# Substitutions in a minibinder against FwdD

The target is protein FwdD from *Methanocaldococcus jannaschii*.

Target sequence: MKFFLNTGRTIWQGEAMEAGKNLDLYVKAAGVVYINEEDMEKLGVKEGDKVKVKSEYGEVVVYVKKATERMPEGMIYIPMGPWANCVVKPDTHSTGMPTFKGYPGFYVEVEKTDEEFLDMRSLMRKKYIEAVE

Starting binder sequence: GPEREEEFYEQVADSAYVIQELREKGTPGALEVAREMDRAFQEAINNPNVDKEEMIAIFIRLFRLYLAQ

Co-folded model of the target and the binder:
């Protein structure tokens, strides 16, 4: 099922500055995707289920969290971090305008999965140890 | 280039999560790496003139030290 992925990149600098003062405010729930309740029903998932998110650039398994009512249908949110970085476009000097119609983002495929969730160490090892040939 | 700029921002985001994990582990070695990574993180977010290529190399070294903890 196809969704528009938002990672919060366009407001990331403000969040990183707050993390410089209090890291707890920046570090979100690890390895999660926020999906609105209606789209969760379409996917056949509930909070705590796993989904695979796949783009042209990679794939990642994340846990579902229910988004607030303000999240649009057809959009998902994965916070900037190790899991989002598995699927984001390498070159996204996109404008960062916070509108869905003019927002240069990614369409990704999302499906319920029983595949293993990889923790941060596993992702980082793949990226910085195993991928270096 | 633009791909290096994206890599820099990805590493800054990753480093915040790594710092938290190292602090939770709490061993002397982990805490030392966390302090160094926090210093790199603070430089990255507070210095608009930072050399992104140099920072990428620093973060790669620190992430490898993290994985050794």
């Amino acid at each position: 099922m196809k969704f528009f992925l938002n990672t919060g990149r366009t407001i990331w600098q403000g969040e990183a500055m707050e993390a410089g003062k209090n890291l707890d405010l920046y570090v979100k729930a690890a390895g999660v995707v926020y999906i609105n309740e209606e789209d969760m029903e379409k996917l056949g998932v509930k909070e705590g289920d796993k989904v695979k998110v796949k783009s042209e650039y990679g794939e990642v398994v994340v846990y579902v969290k229910k988004a607030t009512e303000r999240m649009p249908e057809g959009m998902i949110y994965i916070p900037m971090g190790p899991w989002a970085n598995c699927v984001v476009k390498p070159d996204t000097h996109s404008t960062g305008m916070p509108t869905f119609k003019g927002y240069p983002g990614f369409y990704v495929e999302v499906e319920k999965t029983d595949e293993e969730f990889l923790d941060m160490r596993s992702l980082m090892r793949k990226k910085y140890i195993e991928a270096v040939e | 280039g633009p791909e290096r700029e994206e890599e820099f921002y990805e590493q800054v985001a990753d480093s915040a999560y790594v710092i938290q994990e190292l602090r939770e582990k709490g061993t002397p070695g982990a805490l030392e790496v966390a302090r160094e990574m926090d210093r790199a993180f603070q430089e990255a977010i507070n210095n608009p003139n930072v050399d992104k290529e140099e920072m990428i190399a620093i973060f790669i070294r620190l992430f490898r030290l993290y994985l050794a903890q």

All structures and effects described here are computed predictions rather than measurements, and real binding may differ.

## 1. Arg23→Trp

The starting binder serves as the first working design. Its Arg23, in helix 1, only grazes target Leu23. Of the two, the working design and the Trp23 variant, the working design is predicted to bind far better. The variant cannot be placed reliably on the target, and so marginal an original contact does not explain the loss.

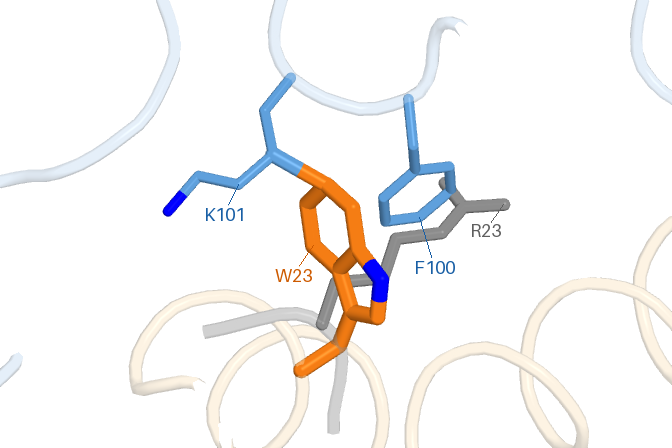
Arg23→Trp near target Phe100 and Lys101, with the old binder overlaid on the new pose, the old side chain gray, the new one orange and target residues blue. Each close-up shows one of several predicted models, with close polar atoms joined by dashes; the text follows the consensus of the predictions, so the two can differ.

## 2. Gln42→Met

In binder helix 2, Gln42 hydrogen-bonds to the backbone of target Gly20. Computed binding is essentially unaltered with methionine. Met42 rests against Gly20 instead, so packing may compensate for the missing hydrogen bond. Gln42 is retained.

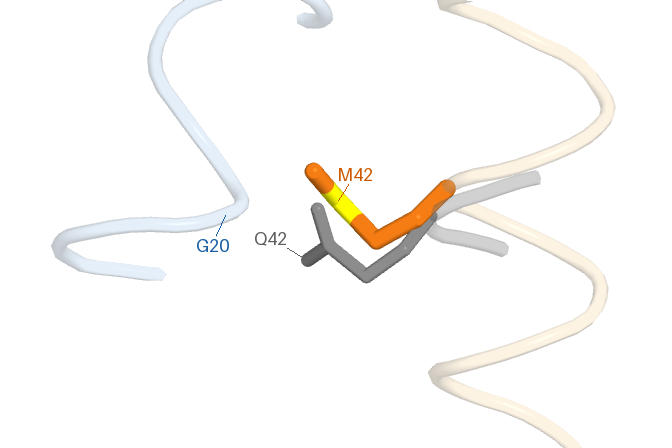
Gln42→Met beside target Gly20.

## 3. Glu6→Arg and Ala13→Ser

In helix 1, binder Glu6 forms a salt bridge with target Arg9 and touches Pro90, while binder Ala13 meets target Met80. As modeled, the substitutions appear to impair binding, and neither is kept. No dependable pose emerges. Charge reversal near Arg9 could be responsible, as could a polar hydroxyl beside Met80.

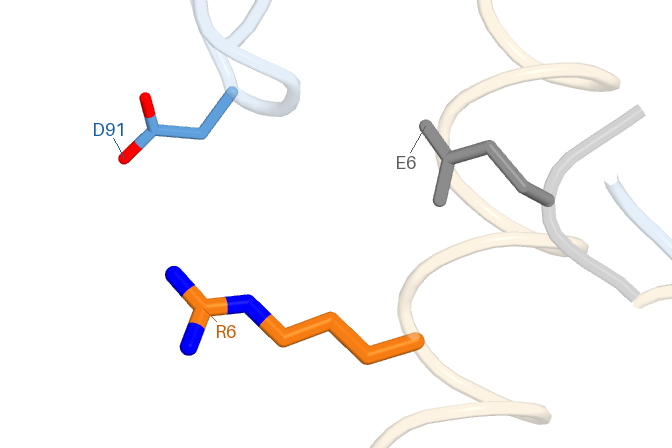
Glu6→Arg near target Asp91, with the old binder overlaid on the new pose.

## 4. Ile19→Val

Binder Ile19, in helix 1, lies against target Leu23. The predicted outlook for valine is neutral. Val19 still reaches Leu23, which suggests that the extra carbon of isoleucine contributes little. The working design is unchanged.

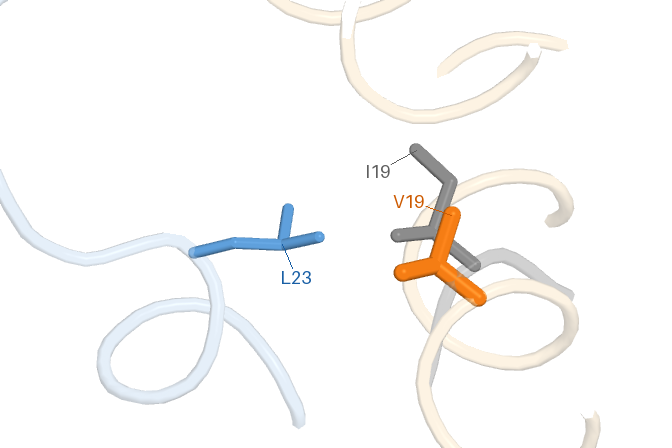
Ile19→Val beside target Leu23.

## 5. Pro2→Ala and Phe63→Tyr

Binder Pro2, at the start of helix 1, touches target His93, and Phe63 in binder helix 3 contacts target Met124 and Tyr128. Predicted binding holds steady against the working design. Both new residues keep the same partners, and the added hydroxyl finds no evident hydrogen bond with the target. Neither is adopted.

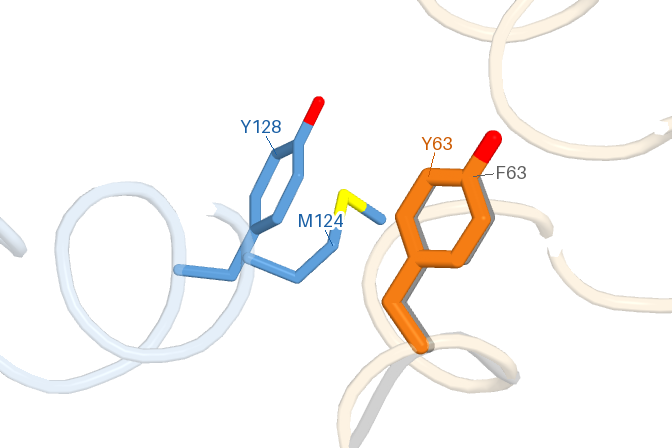
Phe63→Tyr with target Met124 and Tyr128.

## 6. Tyr9→Glu and Tyr17→Gln

In helix 1, binder Tyr9 lies against target Arg9 and Trp12. Binder Tyr17 contacts target Val27, Gly81, Pro82 and Met120 and hydrogen-bonds to the Met80 backbone. The variant's engagement with the target is expected to fade sharply, and it is set aside. Its placement is uncertain. Flexible polar side chains probably replace aromatic packing poorly, although the cost cannot be assigned to either position.

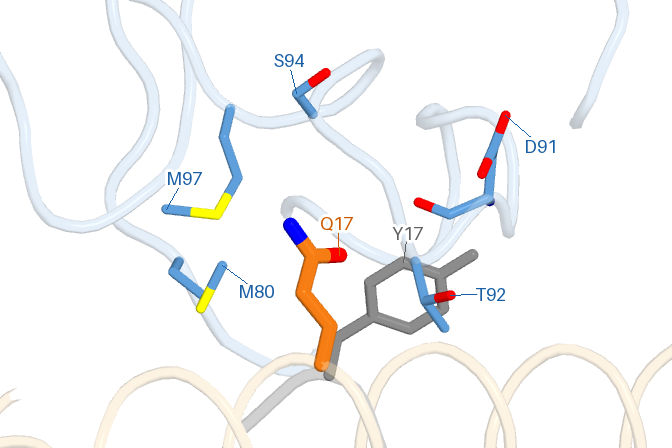
Tyr17→Gln with target Met80, Asp91, Thr92, Ser94 and Met97, the old binder overlaid on the new pose.

## 7. Glu10→Thr and Asp14→Phe

Both acidic residues, in binder helix 1, hydrogen-bond to target Asn85 and form salt bridges with Lys127. Asp14 also touches target Pro82 and Met124. Between this variant and the working design, the latter is by far the better predicted binder and stays. The variant has no well-defined pose. It removes both charge partners of Lys127 and puts a bulky ring at a polar site, either of which may be costly.

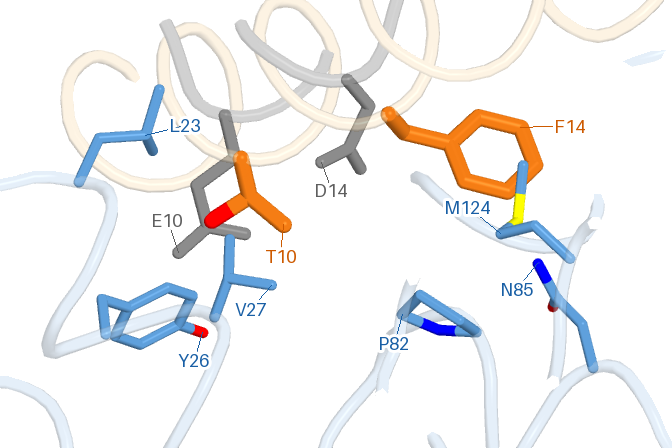
Glu10→Thr and Asp14→Phe with target Leu23, Tyr26, Val27, Pro82, Asn85 and Met124, the old binder overlaid on the new pose.

## 8. Asp14→Leu and Tyr66→Leu

Binder Asp14 pairs with target Asn85 and Lys127, while Tyr66 in binder helix 3 leans on target Arg121 and Met124. Much weaker binding is computed for the variant, which is dropped. No reliable contacts can be assigned. Like phenylalanine, leucine cannot reproduce the polar bonds of aspartate, which points toward position 14, though neither variant isolates it.

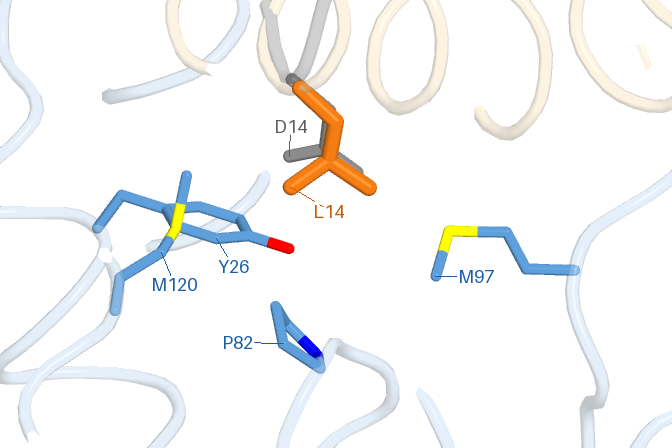
Asp14→Leu with target Tyr26, Pro82, Met97 and Met120, the old binder overlaid on the new pose.

## 9. Pro2→Ala and Glu6→Arg

Binder Pro2 contacts target His93, and binder Glu6 contacts target Arg9 and Pro90. The modeled pair appears to impair binding and is not kept. The pose is again doubtful. Since Ala2 is tolerated in variant 5 and Arg6 is shared with variant 3, arginine is the likelier cause, perhaps because it faces the positive Arg9 in this working design.

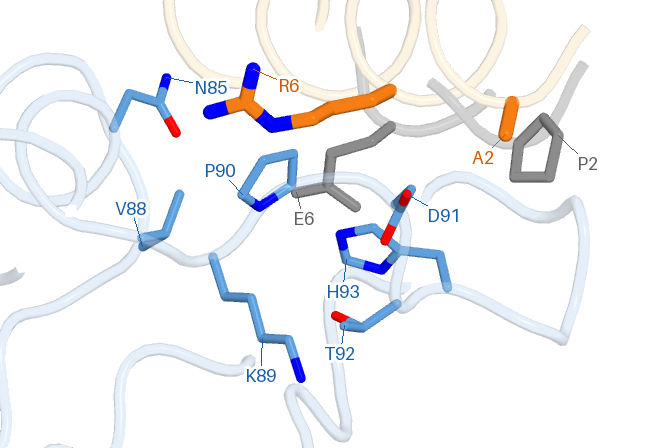
Pro2→Ala and Glu6→Arg with target Asn85, Val88, Lys89, Pro90, Asp91, Thr92 and His93.

## 10. Ile45→Val and Phe63→Ile

Ile45 in binder helix 2 touches target Ala16, and binder Phe63 touches target Met124 and Tyr128. The expected effect on binding is neutral. Val45 contacts target Ala16 and Met17, and Ile63 preserves the partners of phenylalanine, so position 63 seems to need no aromatic ring. Neither substitution is carried forward.

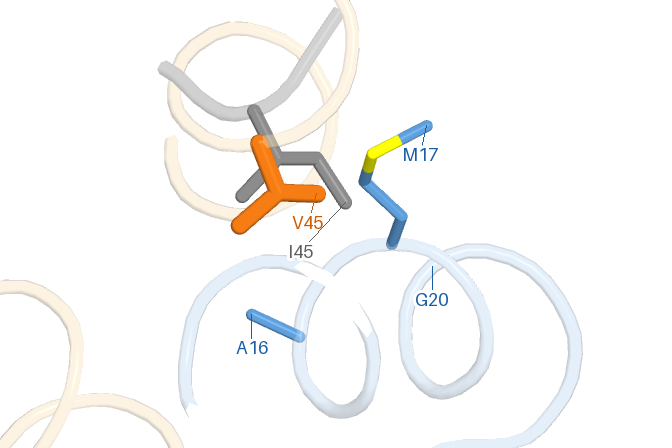
Ile45→Val with target Ala16, Met17 and Gly20.

## 11. Glu7→Phe

Binder Glu7, in helix 1, has no consistent contact with the target. With phenylalanine, predicted binding improves greatly, and this variant becomes the working design.

Phe7 packs against target Tyr128, and the binder shifts its pose. Binder Glu6 and Tyr9 leave target Arg9, while the backbone of binder Glu10 exchanges its hydrogen bond to target Asn85 for one to Tyr128. The gain belongs to this single substitution. It plausibly arises because a nonpolar ring can cover a tyrosine that glutamate leaves unused, although the new pose may also contribute.

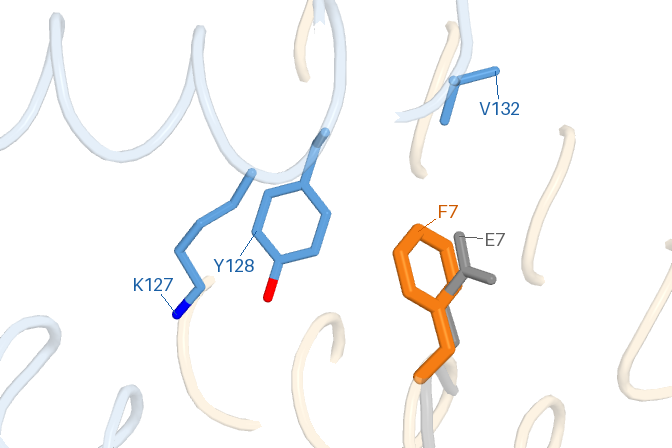
Glu7→Phe with target Lys127, Tyr128 and Val132, the old binder overlaid on the new pose.

## 12. Glu10→Gly and Gln11→Met

Binder Glu10 now touches target Pro90 and forms a salt bridge with Lys127, and its neighbor Gln11 lies against target Tyr128. Engagement is expected to remain steady, and the variant is not adopted. Both positions keep their backbone hydrogen bonds to Tyr128, and Met11 preserves the packing. The Glu10 salt bridge seems dispensable here, although a new one between binder Arg23 and target Asp24 may compensate.

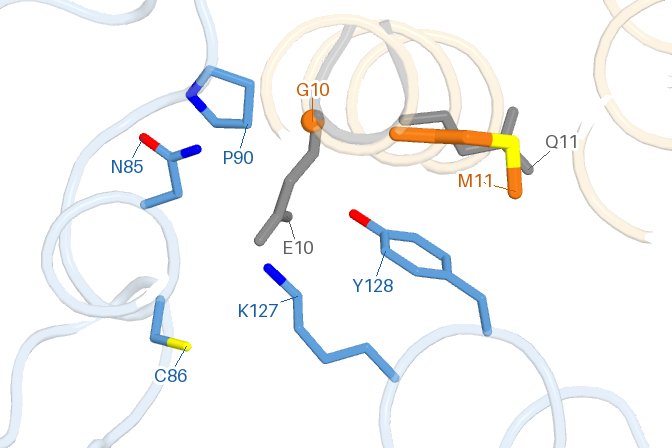
Glu10→Gly and Gln11→Met with target Asn85, Cys86, Pro90, Lys127 and Tyr128.

## 13. Tyr9→Thr and Glu10→Leu

Binder Tyr9 rests on target Pro90 and Thr92, while binder Glu10 contacts target Pro90, Lys127 and Tyr128. Of the variant and the working design, the variant is the better predicted binder, and both substitutions are carried forward.

Thr9 meets target Pro90, Pro98 and Phe100. Leu10 gives up the salt bridge, keeps the backbone hydrogen bond and fits against target Asn85, Pro90, Phe100 and Tyr128. This largely nonpolar patch may suit leucine, and the smaller threonine may allow a closer approach, but their contributions are not separable.

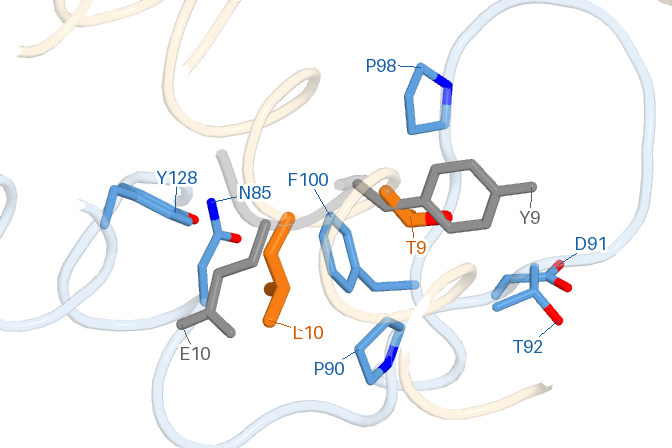
Tyr9→Thr and Glu10→Leu with target Asn85, Pro90, Asp91, Thr92, Pro98, Phe100 and Tyr128.

## 14. Glu6→Arg and Phe41→Arg

Binder Glu6 now contacts only target Pro90, and Phe41 in binder helix 2 brushes target Met97. In the model, the pair appears to enhance binding, and both arginines join the working design.

Arg6 lies against target Tyr57 and Pro90 and hydrogen-bonds to the backbones of Asn85, Cys86 and Val88, whereas Arg41 scarcely reaches target Pro98. Arginine is a good donor to backbone carbonyls, so the contacts suggest a role for Arg6 without isolating it. The contrast with variants 3 and 9 may reflect the changed setting, since position 6 no longer has a salt bridge with target Arg9 to lose.

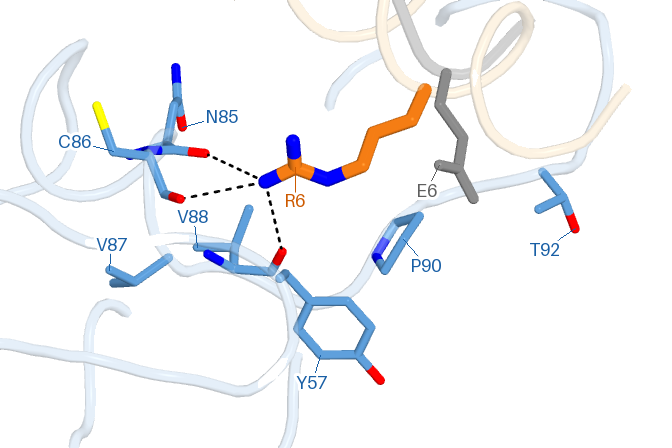
Glu6→Arg with target Tyr57, Asn85, Cys86, Val87, Val88, Pro90 and Thr92.

## 15. Lys52→Thr

Lys52, in binder helix 3, makes no persistent target contact. Computed binding is about the same with threonine. Thr52 likewise finds no stable partner, as expected of a position outside the interface. Lys52 is retained.

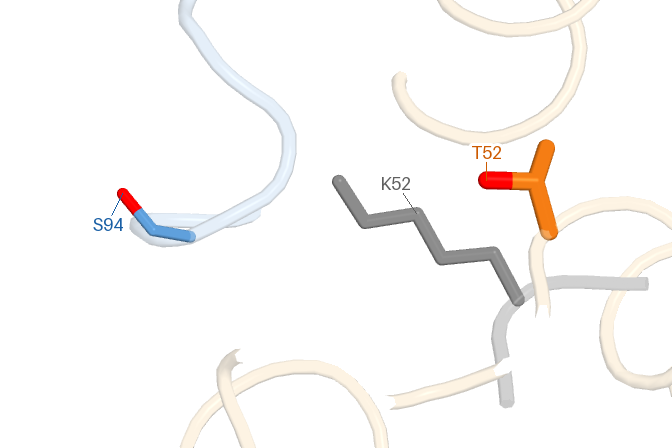
Lys52→Thr with target Ser94.

## 16. Gln11→Ile and Ala44→Ser

Binder Gln11 contacts target Tyr128, and Ala44 in binder helix 2 grazes target Thr95. The predicted binding outlook is neutral. Ile11 keeps both the packing and the backbone hydrogen bond to Tyr128, as methionine does, so side-chain identity seems secondary here. Ser44 only skims target Gly96. Neither is kept.

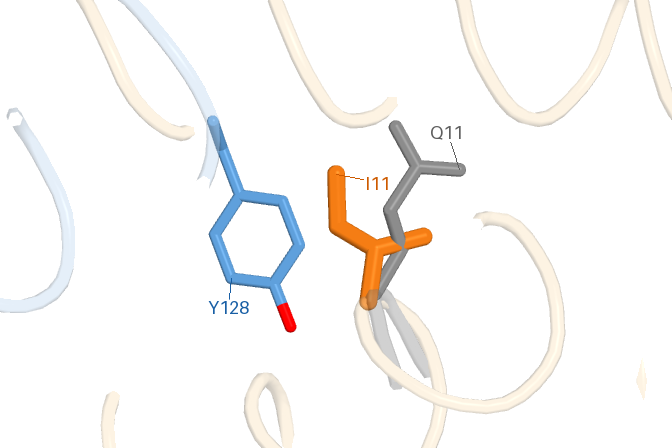
Gln11→Ile beside target Tyr128.

## 17. Ala13→Ile

Binder Ala13 now lightly touches target Asn85 and Pro98. Modeled binding holds steady with isoleucine, and alanine stays. Ile13 also approaches target Pro90, Ser94, Thr95, Gly96 and Phe100, but only loosely. Any benefit may be offset as binder Arg6 loses its contacts with target Tyr57, Asn85 and Cys86.

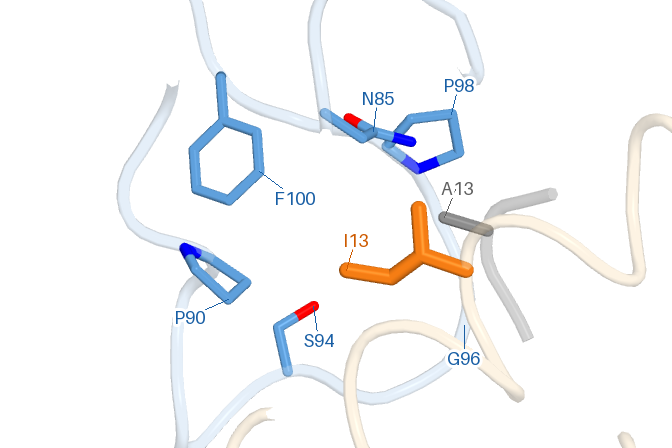
Ala13→Ile with target Asn85, Pro90, Ser94, Gly96, Pro98 and Phe100.

## 18. Leu10→Asn and Ile60→Thr

Binder Leu10 sits against target Asn85 and Tyr128, and Ile60 in binder helix 3 against target Val132. Engagement is predicted to remain about level, and the working design stands. Asn10 contacts target Pro90 and Tyr128 and keeps the backbone hydrogen bond, while Thr60 makes only glancing contacts. Neither position appears to require a hydrophobic side chain.

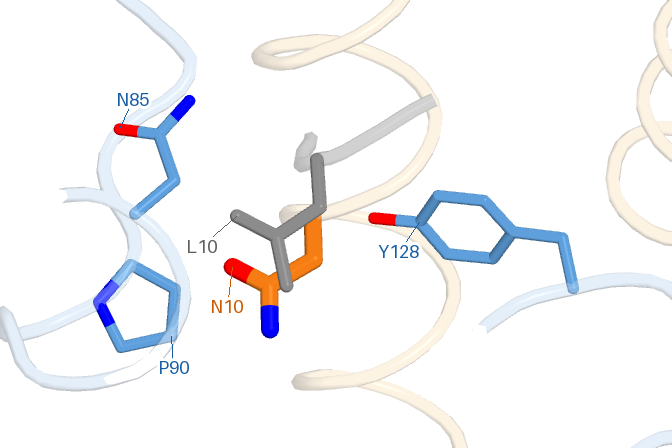
Leu10→Asn with target Asn85, Pro90 and Tyr128.

## The final design and what the predictions favor

The best design overall is variant 14, which carries Glu6→Arg, Glu7→Phe, Tyr9→Thr, Glu10→Leu and Phe41→Arg. It is predicted to bind far better than the start, with a confidently modeled interface.

Final binder sequence: GPERERFFTLQVADSAYVIQELREKGTPGALEVAREMDRARQEAINNPNVDKEEMIAIFIRLFRLYLAQ

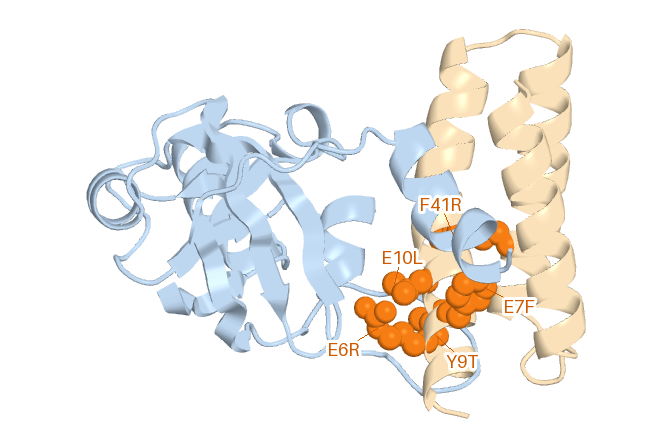
The final complex, with the target pale blue, the binder pale orange and side chains that differ from the start as orange spheres.

The predictions favor a binder whose first and third helices cover the target's helical surface from Met120 to Val132, especially Tyr128. The clearest preference is for phenylalanine at binder position 7, against target Tyr128 and Val132. Binder positions 10 and 11 hydrogen-bond to Tyr128 through their backbones and accept varied side chains, while position 63 accepts phenylalanine, tyrosine or isoleucine in the starting pose. Binder Val18, Tyr66 and Leu67 extend the packing, and binder Glu21 and Arg64 form salt bridges with target Arg121 and Glu133, respectively.

Around target residues 81 to 90, the favored binder offers a small acidic residue at position 14, for target Asn85, Lys127 and Tyr128, and an aromatic ring at 17, over target Gly81 and Pro82. Arginine at 6 suits the backbone here in the shifted pose, although its bonds to Asn85 and Cys86 can lapse without a predicted penalty.

The predictions argue against tryptophan at binder position 23. On the evidence of paired substitutions, they also disfavor hydrophobic residues at 14, flexible polar replacements for Tyr9 and Tyr17 together, and a positive charge at 6 while that position still faces target Arg9.